How does an antibody grip a surface where acidic and basic side chains sit side by side, next to exposed backbone and a small nonpolar patch? That is the problem posed by this site on a transporter associated domain-containing protein from Massilia. All structures and outcomes here are computed from a model, so they are plausible but untested.

The target sequence is: MAAGSWLLDGDLPLARLRELLGIGLALPGEASGAYQTLAGFVLEQLGHMPAASDRFVWERYRFEVVDMDRHRIDRVLVSELGEAGGTAPAQPR

The starting antibody Fv is: VH: EVQLEESGPELVRPGTSVKISCKASGYDTKNHLLGWVKQRPGHGFEWIGDIYPENGKVTNNEKFRGKAILTADTSSSTAYMQLSSLTSEDSAVYFCARSDWRILSMDYWGQGTSVTVSS VL: DIVLTQAAFSNPVTLGASASISCRSSKSLLDGDGIQLLYWYLQKPGQSPQLLIYQASNRASGAPDRFSGSGSGTDFTLRISRVEAEDVGVYYCAQDDGKRLTFGGGTKLEIK

Here is the predicted structure of the unmutated complex.
Amino acid sequence: MAAGSWLLDGDLPLARLRELLGIGLALPGEASGAYQTLAGFVLEQLGHMPAASDRFVWERYRFEVVDMDRHRIDRVLVSELGEAGGTAPAQPR
Amino acid sequence: EVQLEESGPELVRPGTSVKISCKASGYDTKNHLLGWVKQRPGHGFEWIGDIYPENGKVTNNEKFRGKAILTADTSSSTAYMQLSSLTSEDSAVYFCARSDWRILSMDYWGQGTSVTVSS
Amino acid sequence: DIVLTQAAFSNPVTLGASASISCRSSKSLLDGDGIQLLYWYLQKPGQSPQLLIYQASNRASGAPDRFSGSGSGTDFTLRISRVEAEDVGVYYCAQDDGKRLTFGGGTKLEIK
């Protein structure tokens, strides 16, 4: 079985990201309302001016900036890490 | 202190080209977009485009594609705009401006470069 | 394209009085993270533009606290309490959605 991989728009709402990935957990900063989109989450995690190829790992996913639209994140590649011991995203209760 | 110093005024003939510069200091210059804006009396401000100096990526306003060429030299912290095939419509003051990624727009501007295209 | 509309002139104001300058956008400026992507600049005579307000209501570094911004969606206002002589100039609203930057036509503030 191949790990999932998604090319997503930066303006994708976080609720839809969680649905797509099957994540039941709130993302860091989501409960506080600091951001509401995939781009907002990525920017918070990077903490600096994003550029193509910038990336990070959160839980079982890798997030990579693929393209910038001036100072805004345009597209993000989200990859599920398929390593030993890796599992599907947490199931909703 | 953020400083953007543009090159001096230009008086040029129609059909020629001109290249103006914007030297940046007081911040991490390679990691901020540097944009260019045209101001003519009675026409307000028009955004020309930006460059991200670290990787040289340019975004142009479609209206200026083919008119303005943006480049940057990170070793000297200097951005350039070349205007080609000059006409009287290109007579204007041209500003460079830094954008900030948290503000999401231009926060500091150069002093402006006057370009006069005279027949 | 997004069009920003401003009146060319404000009503002349007396020193120390308040002034308001309006900007109307042809489309909503609210982004997906709830940010109003509207900016206010002042160009004093013979000077380059100065950022006063970013993202509709945040005062930029160096802007006097008598300047404030409000509004949402398509209608935005810059307010100047206690107008001073040094506030003379042209006030521009601008929008920047990451793809394009566009400016209003500017509103000239006049002191009686």
């Amino acid at each position: 079985m191949a790990a999932g991989s998604w090319l997503l728009d930066g303006d994708l709402p976080l609720a839809r990201l969680r649905e797509l990935l099957g994540i039941g957990l709130a993302l860091p900063g989501e409960a506080s309302g600091a951001y509401q989109t995939l781009a907002g989450f990525v920017l918070e995690q990077l903490g600096h001016m994003p550029a193509a190829s910038d990336r990070f790992v959160w839980e079982r996913y890798r997030f990579e900036v693929v393209d910038m639209d001036r100072h805004r994140i345009d597209r993000v590649l989200v990859s599920e890490l398929g390593e030993a011991g890796g599992t599907a995203p947490a199931q909703p209760r | 202190e953020v400083q953007l110093e543009e090159s001096g005024p230009e008086l040029v003939r129609p059909g020629t080209s001109v290249k103006i510069s914007c030297k940046a200091s007081g911040y991490d210059t390679k990691n901020h977009l540097l944009g260019w804006v045209k101001q003519r009396p009675g026409h307000g401000f028009e955004w020309i485009g930006d460059i991200y100096p670290e990787n040289g990526k340019v975004t142009n306003n479609e209206k200026f594609r083919g008119k303005a060429i943006l480049t940057a030299d990170t070793s000297s912290s200097t951005a350039y705009m070349q205007l080609s095939s000059l006409t009287s419509e290109d007579s204007a003051v041209y500003f460079c401006a830094r954008s900030d990624w948290r503000i999401l727009s231009m926060d500091y501007w150069g002093q402006g470069t006057s370009v006069t295209v005279s027949s | 394209d997004i069009v920003l509309t401003q009146a060319a002139f404000s009503n002349p104001v007396t020193l120390g009085a308040s002034a308001s300058i309006s900007c109307r956008s042809s489309k909503s400026l609210l982004d997906g993270d709830g940010i109003q992507l509207l900016y206010w600049y002042l160009q004093k005579p013979g000077q380059s533009p100065q950022l006063l307000i970013y993202q509709a209501s945040n005062r930029a570094s160096g802007a006097p606290d008598r300047f404030s911004g409000s509004g949402s969606g398509t209608d935005f206002t810059l307010r100047i309490s206690r107008v001073e002589a040094e506030d003379v100039g042209v006030y521009y609203c601008a929008q920047d959605d990451g793809k394009r930057l566009t400016f209003g036509g500017g509103t000239k503030l006049e002191i009686k």

Numbering is sequential along each chain. Antibody residues are marked heavy-chain or light-chain, and unmarked residues belong to the target. Each candidate is made from and compared with the reference, the best design so far.

## Light-chain G34P

Light-chain G34, in CDR-L1, makes no steady contact with the target. What happens when it becomes proline?

The candidate is predicted to bind worse and is set aside. The model cannot place it reliably. Proline restricts the backbone, so the loop may need a shape that glycine allows.

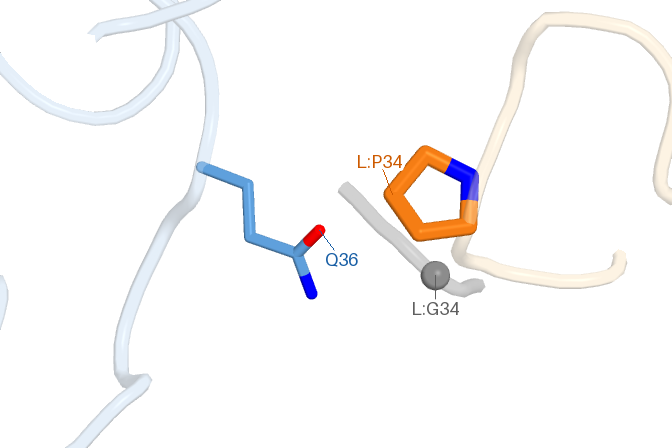
Light-chain G34P is overlaid on the reference pose near Q36, with the old side chain gray, the new one orange and the target blue. In every panel, a dashed line is a polar contact in that particular model; some don't hold up in repeat predictions, and the text doesn't count them.

## Light-chain D33G

Light-chain D33 rests against T37 and hydrogen-bonds to its side chain and to the backbone of Q36 and T37. What does glycine do here?

Predicted binding stays about the same, and the reference stands. Glycine only grazes Q36 and T37. Elsewhere, heavy-chain L33 gains contact with M49, heavy-chain K57 loses its salt bridge to D67, and light-chain D31 nears the like-charged D11. The aspartate's hydrogen bonds may barely repay the cost of shedding water.

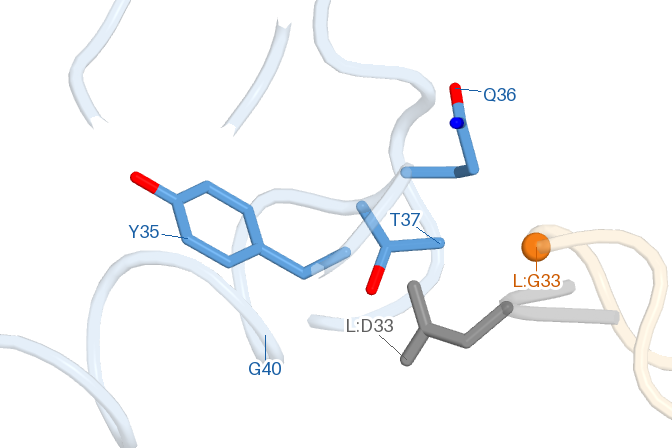
Light-chain D33G is shown with Y35, Q36, T37 and G40.

## Light-chain G32P and D33E

What if that aspartate becomes glutamate while light-chain G32, which brushes Q36 and T37, becomes proline?

The pair is predicted to boost binding, and this candidate becomes the reference. Proline lies against D11. Glutamate keeps the aspartate's contacts, adds packing with Y35 and hydrogen-bonds to the backbone of G40, while its own backbone bonds to Q36. Longer reach and a stiffer loop could both help, but their contributions cannot be separated.

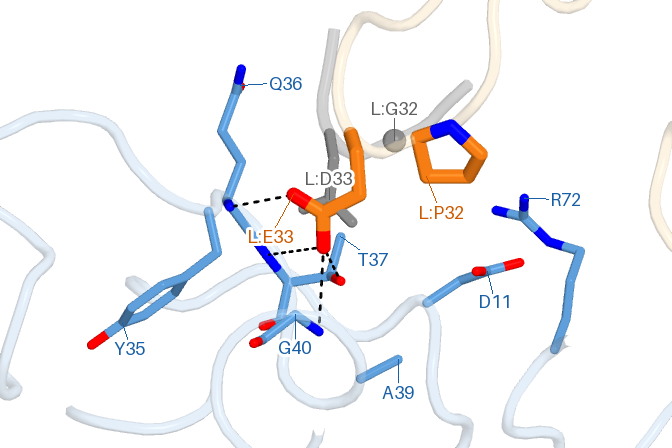
Light-chain G32P and D33E appear with D11, Y35, Q36, T37 and G40.

## Light-chain R100H

Light-chain R100, in CDR-L3, makes only glancing contact with R70. How does histidine compare?

The candidate is predicted to bind about as well and is not kept. Histidine's contact with R70 is just as faint, suggesting that neither side chain contributes much directly.

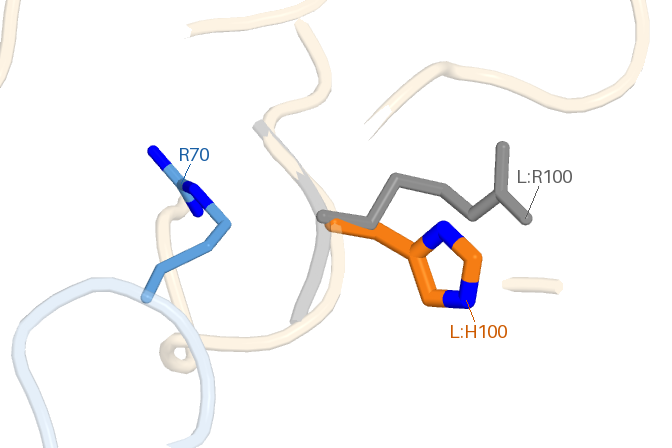
Light-chain R100H is shown beside R70.

## Heavy-chain E54F

Heavy-chain E54, in CDR-H2, has no lasting partner on the target. What comes of phenylalanine here?

This candidate is predicted to bind better and takes over as the reference. The ring settles against A51 and R93. Nearby, heavy-chain Y52 gains contact with A51 and hydrogen bonds to R93 and the backbone of M49. The aromatic side chain probably extends the interface and steadies its neighbor.

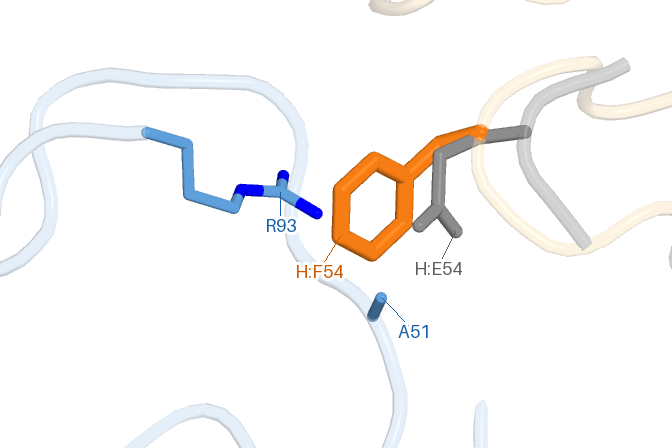
Heavy-chain E54F appears with A51 and R93.

## Heavy-chain D50N

Heavy-chain D50, also in CDR-H2, lies against R70 and forms a salt bridge with it. What if it becomes asparagine?

The mutation is predicted to diminish binding sharply and is dropped. No dependable model of the complex emerges. Asparagine is nearly the same size but neutral, so the lost charge opposite R70 is the likely cause.

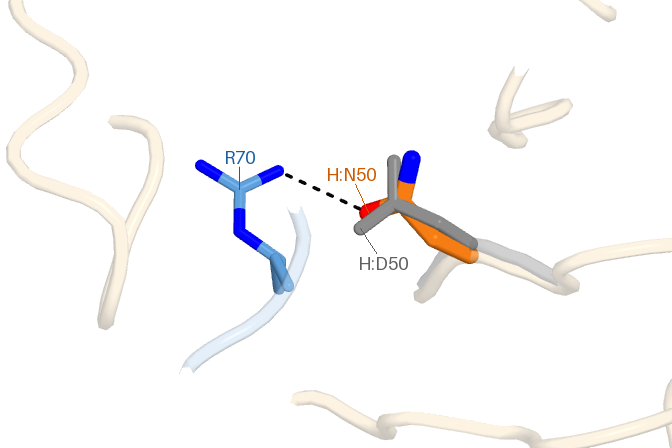
Heavy-chain D50N is shown with R70.

## Heavy-chain N31S and light-chain R100L

Heavy-chain N31, in CDR-H1, skims M49 and R93, while light-chain R100 skims R70. How do serine and leucine, respectively, fare?

Together they are predicted to diminish binding, so neither is kept. Serine grazes only M49, and leucine still grazes R70. Heavy-chain Y52 and F54 both lose contact with A51, and the tyrosine loses its bond to the M49 backbone. The asparagine may support that aromatic pair, though either mutation could be responsible.

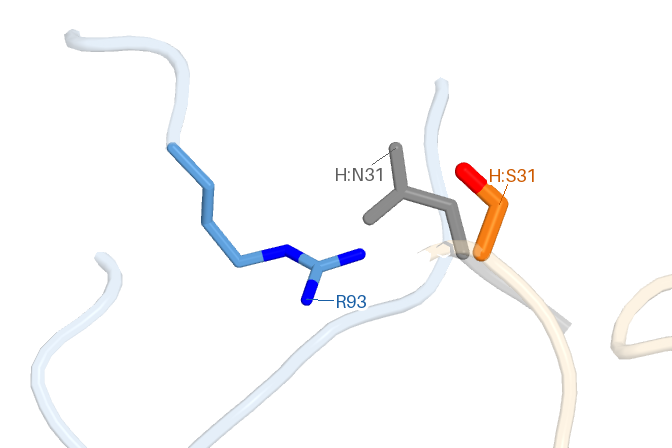
Heavy-chain N31S is shown near R93.

## Heavy-chain S99D

Heavy-chain S99, in CDR-H3, has no steady target contact. What does aspartate change?

It is predicted to boost binding and joins the reference. Aspartate meets H71 and hydrogen-bonds to it, while the backbone of heavy-chain L104 gives up its own bond to H71. A carboxylate may be the better partner for this histidine, especially with the positive R70 next door.

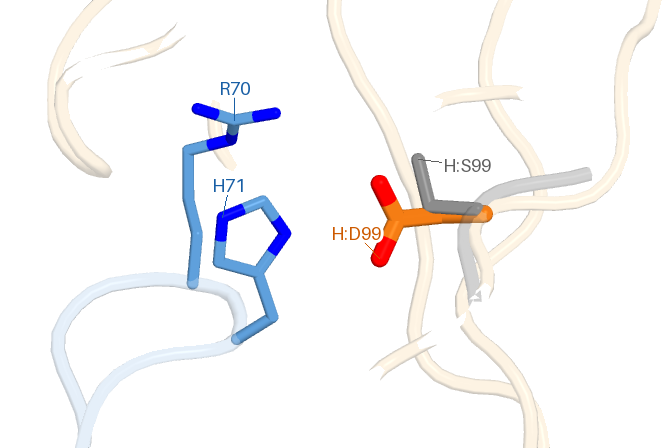
Heavy-chain S99D appears with R70 and H71.

## Light-chain L101M

Light-chain L101, in CDR-L3, only just reaches R70. What about methionine?

Binding is predicted to change little, so leucine stays. Methionine makes no consistent target contact, and one nonpolar side chain probably substitutes for the other.

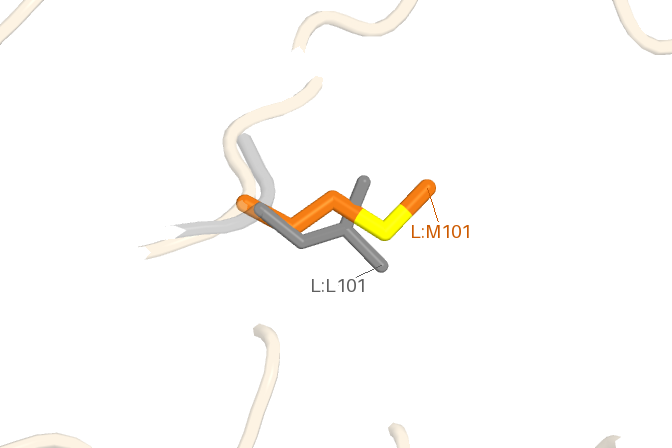
Light-chain L101M is shown with no target residue close enough to draw.

## Heavy-chain L104F and light-chain D96Y

Heavy-chain L104 rests on H71, and light-chain D96, in CDR-L3, forms a salt bridge with R70. What if they become phenylalanine and tyrosine?

The candidate is predicted to bind far worse and is discarded. Its position on the target is uncertain. Removing an acid from R70 and crowding the site with two rings are both plausible causes.

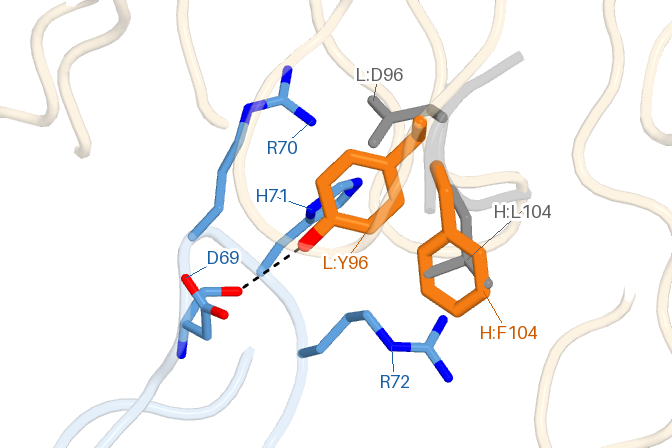
Heavy-chain L104F and light-chain D96Y appear with D69, R70, H71 and R72.

## Light-chain E33K

Light-chain E33 lies along Y35, Q36 and T37, with hydrogen bonds that include the backbone of Q36, T37 and G40. How does lysine fare there?

Lysine is predicted to diminish binding greatly, so glutamate remains. The model finds no convincing arrangement for the complex. Backbone NH groups probably offer this position hydrogen bonds that a carboxylate can accept and lysine's positive tip cannot.

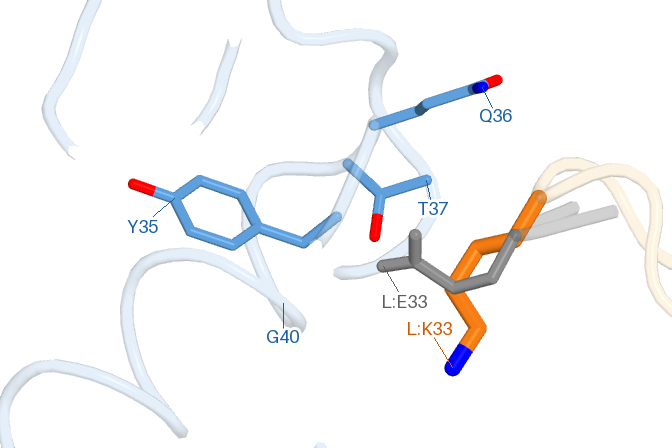
Light-chain E33K is shown with Y35, Q36, T37 and G40.

## Light-chain D31N

Light-chain D31, in CDR-L1, forms a salt bridge with R72. What follows from a change to asparagine?

The candidate is predicted to bind much like the reference, which is retained. Asparagine has no steady target contact, while the backbone of heavy-chain L104 regains its bond to H71. The salt bridge may be worth little, or the regained bond may offset its loss.

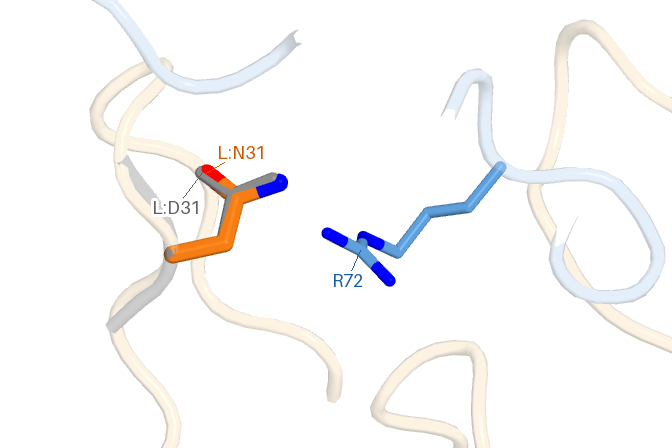
Light-chain D31N is shown beside R72.

## Heavy-chain L34I

Heavy-chain L34, in CDR-H1, makes no regular contact with the target. How does its isomer isoleucine compare?

Predicted binding is essentially unchanged, and the mutation is left out. Isoleucine does not engage the target either, which likely explains the result.

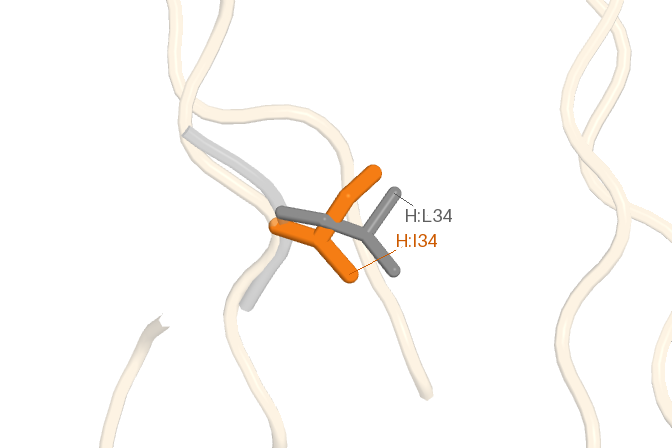
Heavy-chain L34I appears with no target residue near enough to draw.

## Heavy-chain M106I and light-chain L101M

Heavy-chain M106, in CDR-H3, has no steady target contact, and light-chain L101 grazes R70. What if they become isoleucine and methionine?

This candidate is predicted to bind about equally well and is not adopted. Neither new residue holds the target. Elsewhere, heavy-chain D99 gains a salt bridge to R70, heavy-chain Y52 bonds to the P50 backbone, and the heavy-chain L104 backbone bonds to H71. The contacts do not explain why these additions bring no benefit.

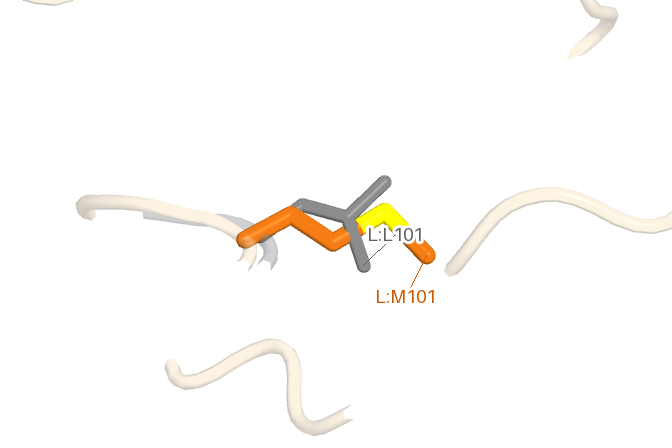
Light-chain L101M is shown with no target residue in drawing range.

## Light-chain E33Y

What happens when tyrosine replaces light-chain E33, with its hydrogen bonds to Q36, T37 and G40?

The candidate is predicted to bind much worse, and glutamate stays. Tyrosine lies against D11, P13 and T37 and bonds to the D11 backbone, but the glutamate's hydrogen bonds are gone. Heavy-chain D99 gains a salt bridge to R70, while links from heavy-chain Y52 to A51, heavy-chain K57 to D67 and light-chain G98 to R70 are lost. The ring probably fits poorly in the glutamate's niche and shifts the wider interface.

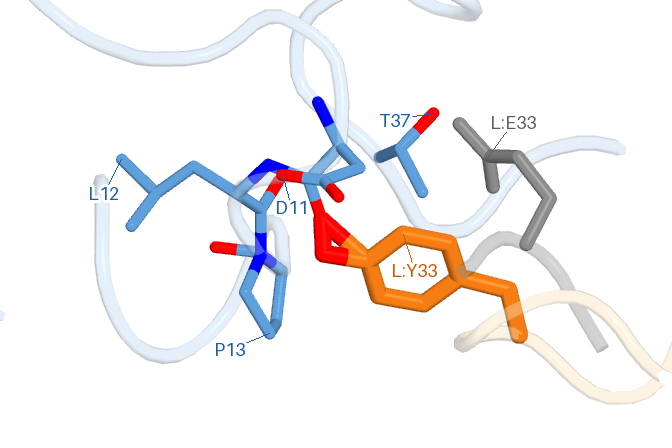
Light-chain E33Y appears with D11, L12, P13 and T37, with the reference overlaid on the new pose.

## Heavy-chain L104F and light-chain D96F

What if phenylalanine replaces both heavy-chain L104, which rests on H71, and light-chain D96, which pairs with R70?

The mutations are predicted to diminish binding severely, and both are dropped. Heavy-chain F104 still meets H71, and light-chain F96 lies against R70, H71 and R72 without a salt bridge. Heavy-chain D99 picks up a bridge to R70, and light-chain K99 packs against D69. However, heavy-chain K57 loses its bridge to D67, heavy-chain W101 its contact with G47, and light-chain E33 its bond to the T37 backbone. Packing seems a poor substitute for the acid, though heavy-chain L104F could share the blame.

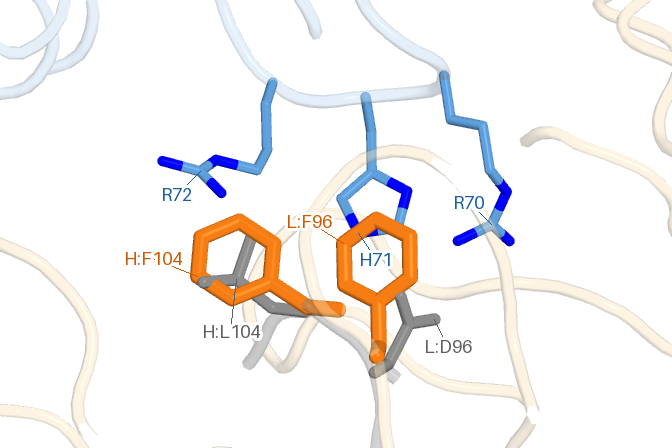
Heavy-chain L104F and light-chain D96F are shown with R70, H71 and R72.

## Heavy-chain T29I

Heavy-chain T29, in CDR-H1, lacks a steady target contact. What does isoleucine do there?

It is predicted to leave binding about the same and is not carried forward. Isoleucine also stays clear of the target. Heavy-chain N31 loses a hydrogen bond it makes to R93 in the reference, apparently at little cost.

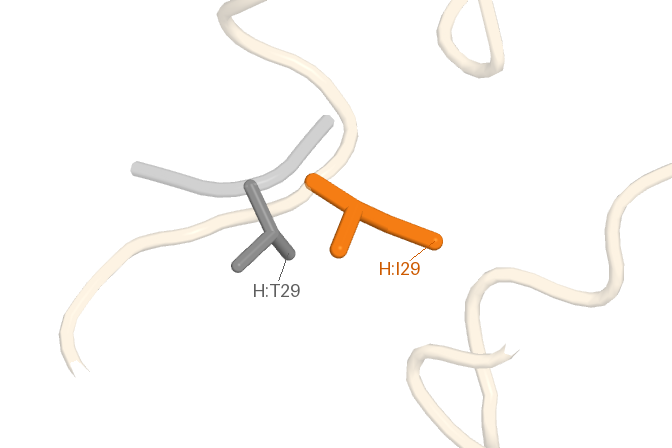
Heavy-chain T29I appears with no target residue close enough to draw.

## The resulting design

The best design carries light-chain G32P and D33E with heavy-chain E54F and S99D. It is predicted to bind far better than the starting antibody, and its interface is modelled with confidence.

Its sequence is: VH: EVQLEESGPELVRPGTSVKISCKASGYDTKNHLLGWVKQRPGHGFEWIGDIYPFNGKVTNNEKFRGKAILTADTSSSTAYMQLSSLTSEDSAVYFCARDDWRILSMDYWGQGTSVTVSS VL: DIVLTQAAFSNPVTLGASASISCRSSKSLLDPEGIQLLYWYLQKPGQSPQLLIYQASNRASGAPDRFSGSGSGTDFTLRISRVEAEDVGVYYCAQDDGKRLTFGGGTKLEIK

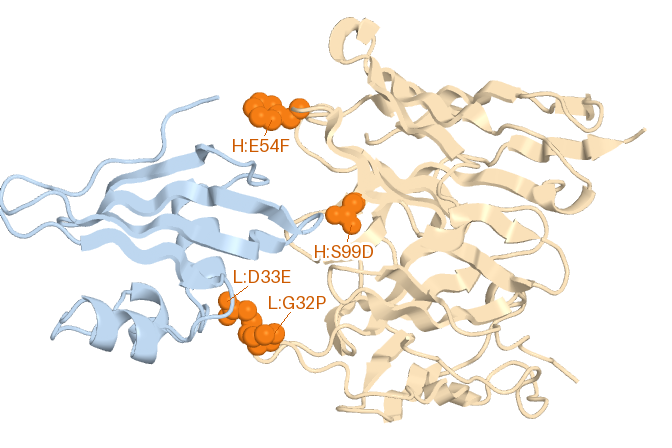
The final complex shows the target in pale blue, the antibody in pale orange and the mutated side chains as orange spheres.

## What does this target want from a binder?

The predictions favor acids around R70 and H71. Heavy-chain D50 and D99 have the clearest support, while the evidence for light-chain D96 comes from paired mutations. Heavy-chain L33, W47, T59 and L104 supply the surrounding packing.

They also favor aromatic side chains along the stretch from L43 to A51 and at R93, where heavy-chain F54 joins Y52 and W101. Against Y35, Q36, T37 and G40, they favor light-chain glutamate at position 33, flanked by proline at 32 and glycine at 34.

The changes to avoid are neutralizing heavy-chain D50, placing lysine or tyrosine at light-chain 33 or proline at light-chain 34, putting rings at both light-chain 96 and heavy-chain 104, and combining heavy-chain N31S with light-chain R100L. Conservative swaps away from the contacts do little, and salt bridges differ in value: the one to R72 can go with little predicted change, whereas the one from heavy-chain D50 to R70 appears essential.